The target was a MoaD/ThiS family protein from Thermoprotei, possibly a single domain of it.

Target sequence: MRVCIKFLGNLAELLGSEVCLELSRCSSIAEVMWSLIKEKNVPVVPEHLIFLSGGKSVSPEDSICRFNELYVIRTLQGG

Starting nanobody, numbered sequentially along the chain: QVQLVESGGGSVQAGGSLRLSCAASGSISGIDSMGWYRQAPGKQRELVAAIAPGDILIYADFVKGRFTISRDNAKNTVYLQMNSLKPEDTAVYYCKAIRSRDPYDPLVIPYWGQGTQVTVSS

Backbone model:
Amino acid sequence: MRVCIKFLGNLAELLGSEVCLELSRCSSIAEVMWSLIKEKNVPVVPEHLIFLSGGKSVSPEDSICRFNELYVIRTLQGG
Amino acid sequence: QVQLVESGGGSVQAGGSLRLSCAASGSISGIDSMGWYRQAPGKQRELVAAIAPGDILIYADFVKGRFTISRDNAKNTVYLQMNSLKPEDTAVYYCKAIRSRDPYDPLVIPYWGQGTQVTVSS
Repeated sequence: MRVCIKFLGNLAELLGSEVCLELSRCSSIAEVMWSLIKEKNVPVVPEHLIFLSGGKSVSPEDSICRFNELYVIRTLQGG
Repeated sequence: QVQLVESGGGSVQAGGSLRLSCAASGSISGIDSMGWYRQAPGKQRELVAAIAPGDILIYADFVKGRFTISRDNAKNTVYLQMNSLKPEDTAVYYCKAIRSRDPYDPLVIPYWGQGTQVTVSS
């Protein structure tokens, strides 16, 4: 299962503007984000992120595979 | 302390297969993730595959179904089965383990193996 995640704003500098991964199963957005945060050793937590698809906010507990595109931005208190 | 010992590297012709192994020893409780990175000469080290918490298997996009990561919990060993090898897969392959103190803490302690050479000739 291939997923691509687009990071906006200062997240693009930390994680890259787009990350594409092949996953063994359709995990939640939060689970995938924790894996990326830890692999990149980035000092953020998913609770400080907003996930968007089709211009609408989506739950981090949703399956990442439900979305054709996923954008991630940091909340106002990102630091 | 965690020690990682890699094996299984070597030389093969394009289209061939290799199986890498990484045995973990020492204080292995608390290891969240184990996986493989590679570094070709003149390039940066890059993720190849990992087993993440919840047994999520993660592959870099360039793998394109050719590699399979697996583990044997009884032996504390992870494997990378590499099929349909290409000359561009030539690199030193490193085992990596990540320890978290808390599953919801972004701070991690990485451990690296010494690396095993994989050479794919055309």

All structures and effects below were computed, and none was confirmed by experiment.

## Design 1

The p.Ile98Arg variant was predicted to be a weaker binder than the starting nanobody, the first reference. In CDR3, Ile98 had rested against target Glu39. Arginine lay against target Lys38 instead, where like charges probably repelled, and the loop lost contacts with target Asn41 and Val45.

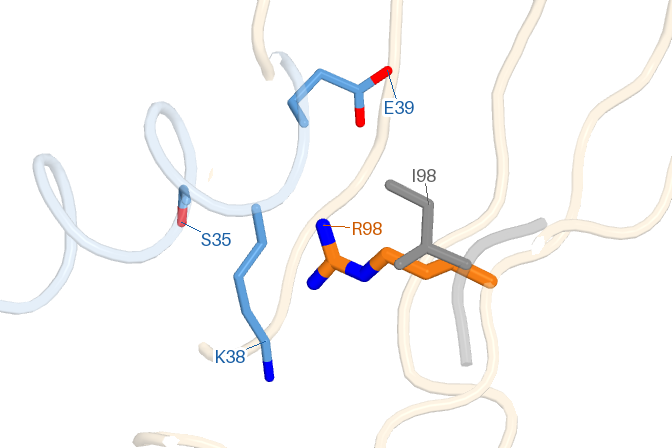
Position 98 (p.Ile98Arg) near target Lys38 and Glu39, with the old side chain gray, the new one orange and target residues blue. In every panel, a dashed line is a polar contact in that particular model; some don't hold up in repeat predictions, and the text doesn't count them.

## Design 2

With p.Pro103Glu and p.Val108Pro in CDR3, the nanobody was expected to lose affinity. The backbone hydrogen bond from position 103 to target Lys38 disappeared, and Pro108 touched Lys38 but no longer Asn41. New CDR2 contacts with target Leu21 and Glu39 apparently did not compensate. Neither mutation could be blamed individually.

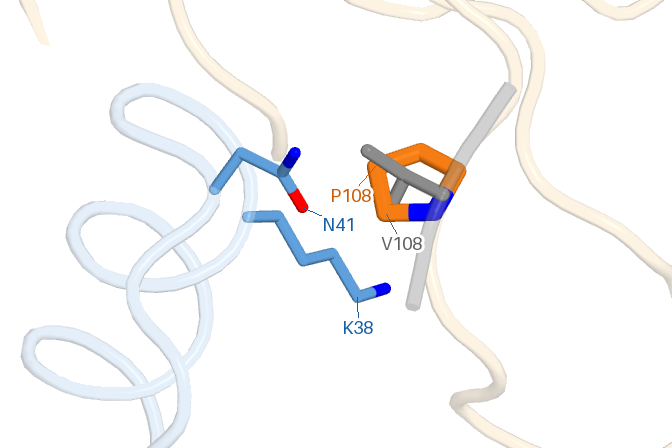
p.Val108Pro beside target Lys38 and Asn41.

## Design 3

According to the model, p.Pro106Trp likely had no effect on binding. This CDR3 proline had touched target Trp34 and Val45, whereas the larger indole lay on the Asn41–Pro43 loop, seemingly an even trade. The reference was unchanged.

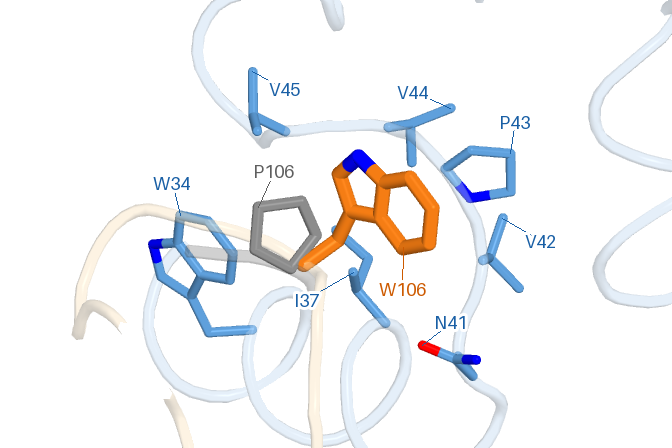
p.Pro106Trp with target Trp34, Ile37 and Asn41–Val45.

## Design 4

Predicted binding deteriorated sharply after p.Ala50Gly, and no reliable bound structure emerged. Ala50 in CDR2 had only grazed target Glu39, so contacts explained little. Glycine may have loosened the strand supporting the loop.

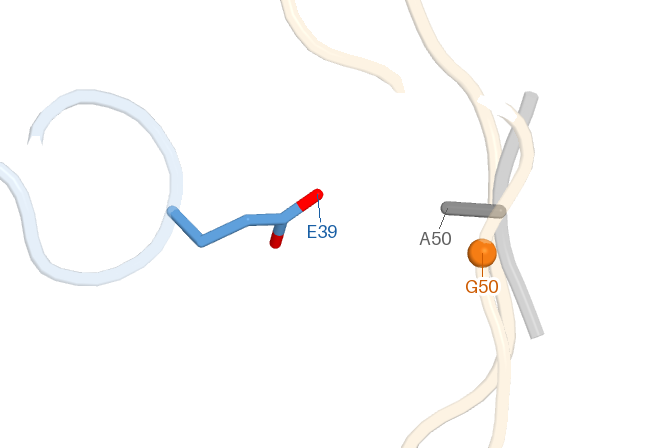
p.Ala50Gly near target Glu39.

## Design 5

The p.Leu57Tyr variant's computed affinity was maintained. Leu57 in CDR2 had leaned on target Ser24 and hydrogen-bonded to it through the backbone. Tyrosine lost the bond between the two main chains but kept the rest, suggesting little demand for leucine itself. It was not carried forward.

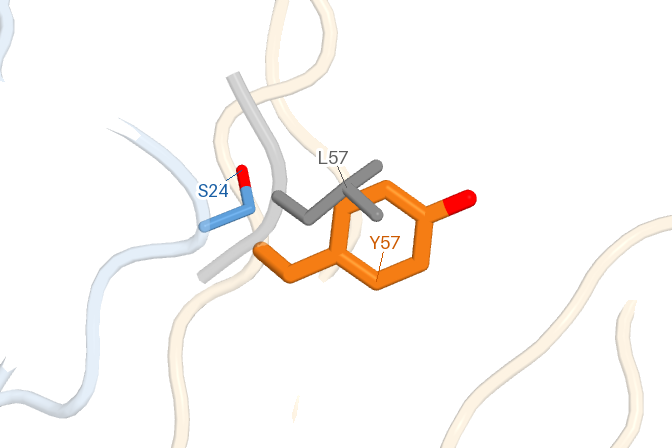
p.Leu57Tyr beside target Ser24.

## Design 6

The p.Asp105Glu variant was modelled as a weaker binder than the reference, with an uncertain placement. Asp105 in CDR3 had hardly reached target Trp34 and Lys38, so its contacts did not account for the cost of a longer acid.

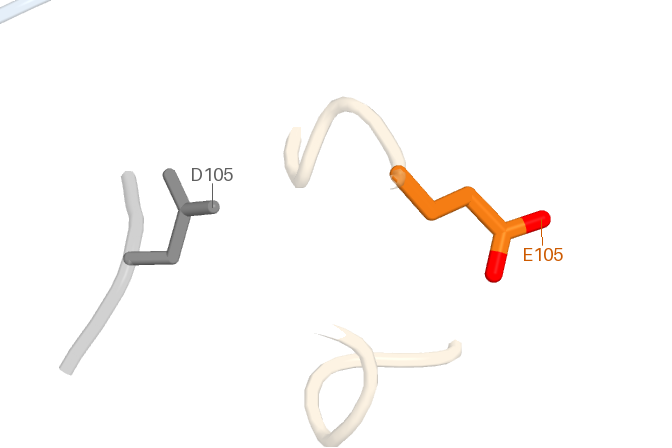
p.Asp105Glu, with the variant overlaid on the reference pose and no target residue close enough to draw.

## Design 7

The p.Val108Ser variant was expected to lose much of its affinity and could not be placed reliably. Valine had nestled against target Lys38 and Asn41. A smaller, polar serine probably covered the hydrocarbon parts of those side chains poorly.

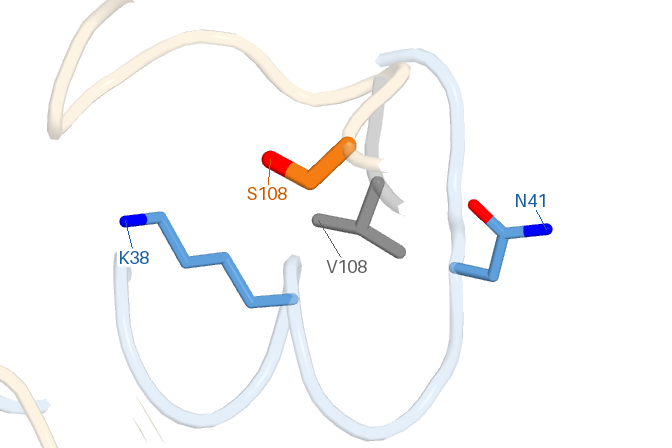
p.Val108Ser beside target Lys38 and Asn41.

## Design 8

By the model's account, p.Pro103Thr likely left binding unchanged. Threonine preserved the backbone hydrogen bond to target Lys38, suggesting that main-chain position mattered more than the proline ring. The reference stayed.

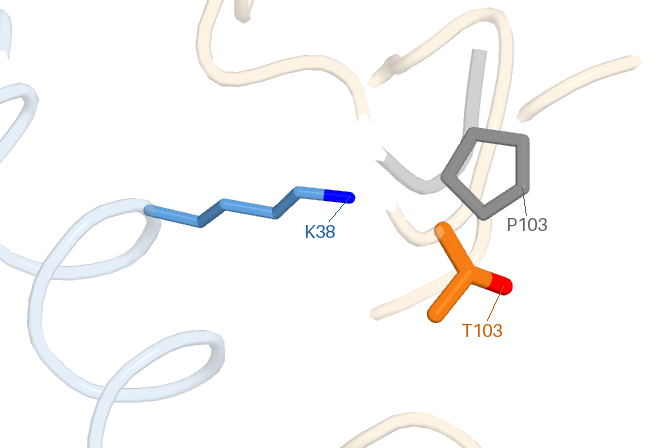
p.Pro103Thr beside target Lys38.

## Design 9

Predicted binding remained comparable after p.Gly54Gln and p.Leu57Gln in CDR2. Position 54 lost its backbone hydrogen bond to target Arg25, and Gln57 touched target Ser24 without bonding to it. Binder Ser100 also lost its bond to target Lys38. The contacts did not explain why this cost so little, and neither mutation was kept.

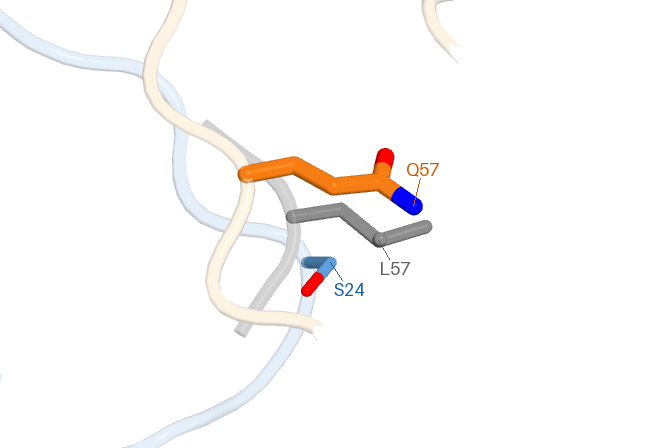
p.Leu57Gln beside target Ser24.

## Design 10

The p.Ile98Val variant's computed affinity decreased. Valine, one carbon shorter, lost the contact with target Glu39 and found no stable replacement, although binder Leu107 now touched target Asn41. Together with the arginine result, this suggested that position 98 needed reach without positive charge.

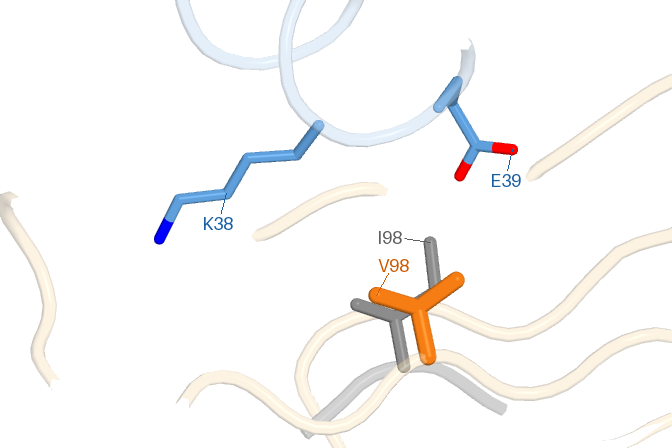
p.Ile98Val near target Lys38 and Glu39.

## Design 11

The p.Lys96Trp variant was predicted to be a far weaker binder than the reference, with no dependable pose. Lys96, at the base of CDR3, had only brushed target Glu39. Tryptophan may have crowded the site while removing a favorable charge near that acid.

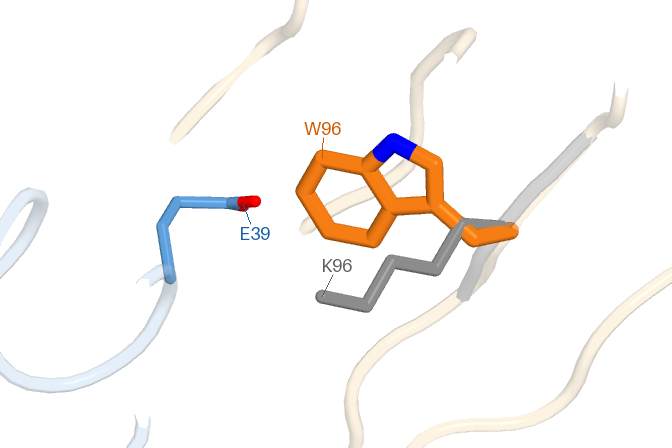
p.Lys96Trp near target Glu39, with the variant overlaid on the reference pose.

## Design 12

The p.Gly54His variant was expected to keep the reference's affinity. Histidine retained the backbone hydrogen bond to target Arg25 and added a contact with Glu31. The position seemed to have spare room that brought little benefit when filled, and glycine stayed.

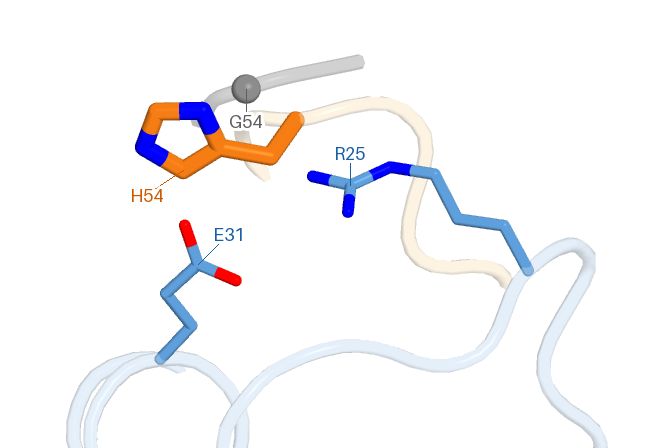
p.Gly54His beside target Arg25 and Glu31.

## Design 13

The model indicated that p.Ser33Asn likely enhanced binding greatly. Ser33 in CDR1 had hydrogen-bonded to target Glu39. Asparagine kept that bond and also reached the backbone of target Ser35, so its longer amide plausibly fastened neighboring turns of the helix. Binder Ala52 and Ile56 settled against Ser35, and Ile58 against Glu39, which Ile98 no longer touched. This design became the reference.

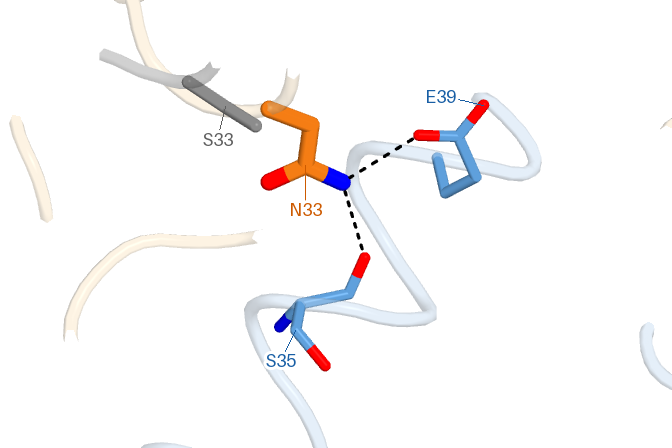
p.Ser33Asn beside target Ser35 and Glu39.

## Design 14

Predicted binding improved after p.Tyr104Arg and p.Pro106Trp in CDR3. Tyr104 had rested on target Trp34, which arginine only skimmed, while Trp106 again moved from Trp34 and Val45 onto the Asn41–Pro43 loop. Tryptophan alone had been neutral before Asn33 was present, and arginine was never tried alone, so the source of the gain was unresolved. Both entered the reference.

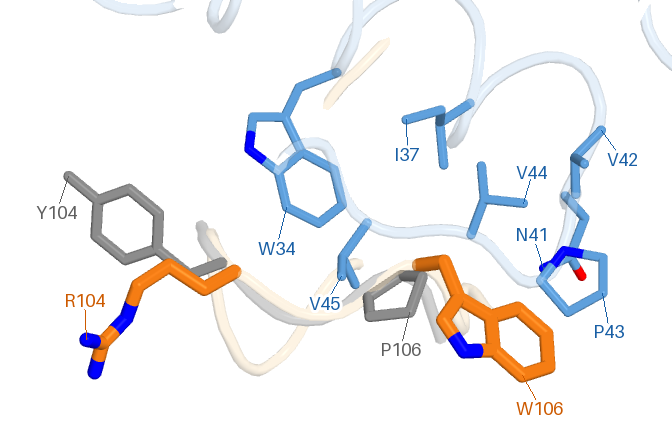
p.Tyr104Arg and p.Pro106Trp with target Trp34, Ile37 and Asn41–Val45.

## Design 15

The p.Ala52Gln variant's computed affinity decreased steeply, and its position on the target was uncertain. The methyl group of Ala52 in CDR2 had sat against target Ser35, probably leaving too little room for glutamine.

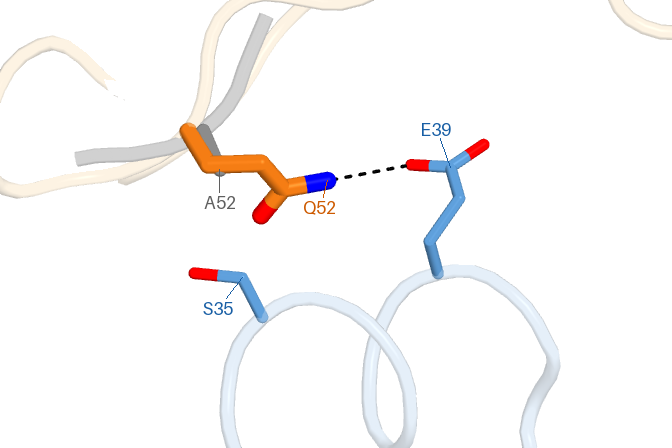
p.Ala52Gln near target Ser35 and Glu39.

## Design 16

The variant with p.Ile56Ser and p.Pro103Tyr was modelled as a much weaker binder than the reference and had no trustworthy pose. Ile56 in CDR2 had fitted among target Leu21, Leu23, Glu31, Val32 and Ser35, a partly hydrophobic patch that serine would cover poorly. Tyrosine might also have disturbed the backbone bond from position 103 to target Lys38. The effects could not be separated.

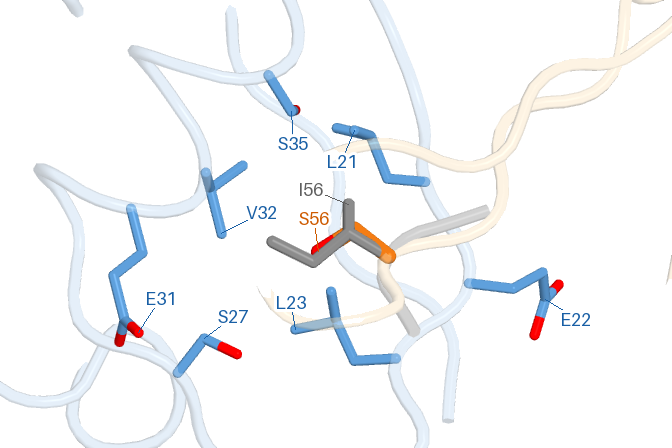
p.Ile56Ser near target Leu21, Leu23, Glu31, Val32 and Ser35, with the variant overlaid on the reference pose.

## Design 17

The p.Val108Lys variant was expected to lose affinity heavily, and no convincing complex was obtained. Lysine would bring a long, positive side chain to where valine met target Lys38 and Asn41. Along with the serine result, this pointed to a need for compact, nonpolar packing.

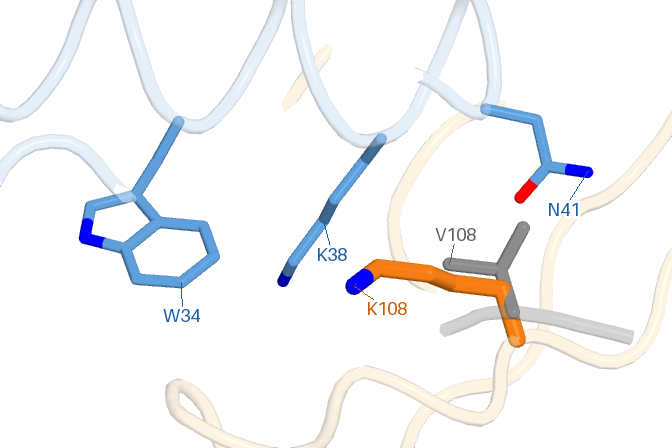
p.Val108Lys near target Trp34, Lys38 and Asn41.

## Design 18

According to the model, p.Leu57Lys likely enhanced binding. In the reference, Leu57 now lay against target Glu22 rather than Ser24, joined by a hydrogen bond between their backbones. Lysine kept both interactions, and its charge may have complemented the acid, though no salt bridge was seen. Binder Asp55 gained a hydrogen bond to target Ser24, while Ile56 lost contact with target Leu21. The mutation was kept.

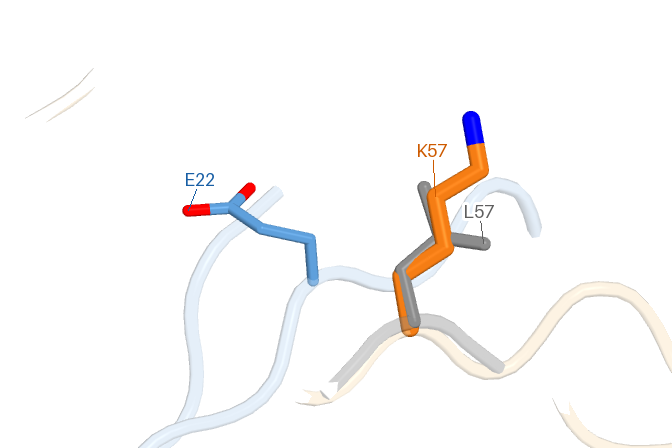
p.Leu57Lys beside target Glu22.

## Final design

Design 18 was the best overall, combining p.Ser33Asn, p.Leu57Lys, p.Tyr104Arg and p.Pro106Trp. It was predicted to bind far better than the starting nanobody, with a confidently modelled interface.

Final sequence: QVQLVESGGGSVQAGGSLRLSCAASGSISGIDNMGWYRQAPGKQRELVAAIAPGDIKIYADFVKGRFTISRDNAKNTVYLQMNSLKPEDTAVYYCKAIRSRDPRDWLVIPYWGQGTQVTVSS

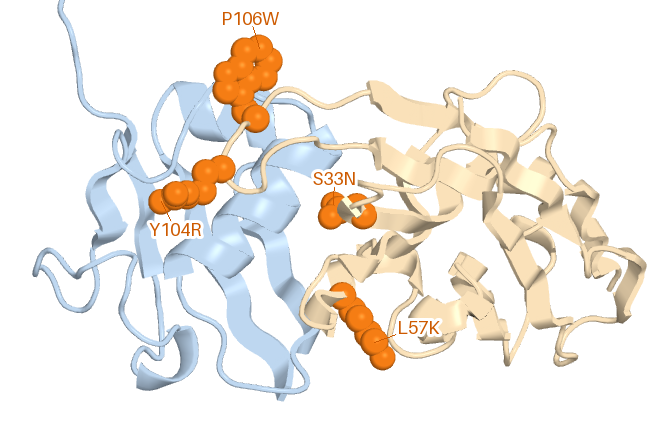
The final complex, with the target pale blue, the binder pale orange and the changed side chains as orange spheres.

## What the predictions favored

The predictions favored polar partners along the target helix carrying Ser35, Lys38 and Glu39. Binder Asn33, the largest gain, linked the Ser35 backbone with Glu39, which also received a hydrogen bond from framework Tyr37 and a salt bridge from Lys96. Target Lys38 was held by a salt bridge from Asp32 and hydrogen bonds from Ser100 and the backbone of residue 103.

Around this center, the model preferred small alanines at binder positions 50 and 52, isoleucine at 98 and valine at 108. Binder Ile56 and Ile58 covered the patch around target Leu21, Leu23, Val32 and Leu36. At the edges, binder Lys57 suited target Glu22, while Arg104 by target Trp34 and Trp106 on the Asn41–Pro43 loop were supported only as a pair. Binder position 54 tolerated larger side chains.

The predictions argued against positive charge at binder positions 98 and 108 beside target Lys38, shorter side chains at 50, 98 or 108, added bulk at 52 or 96, and a longer acid at 105.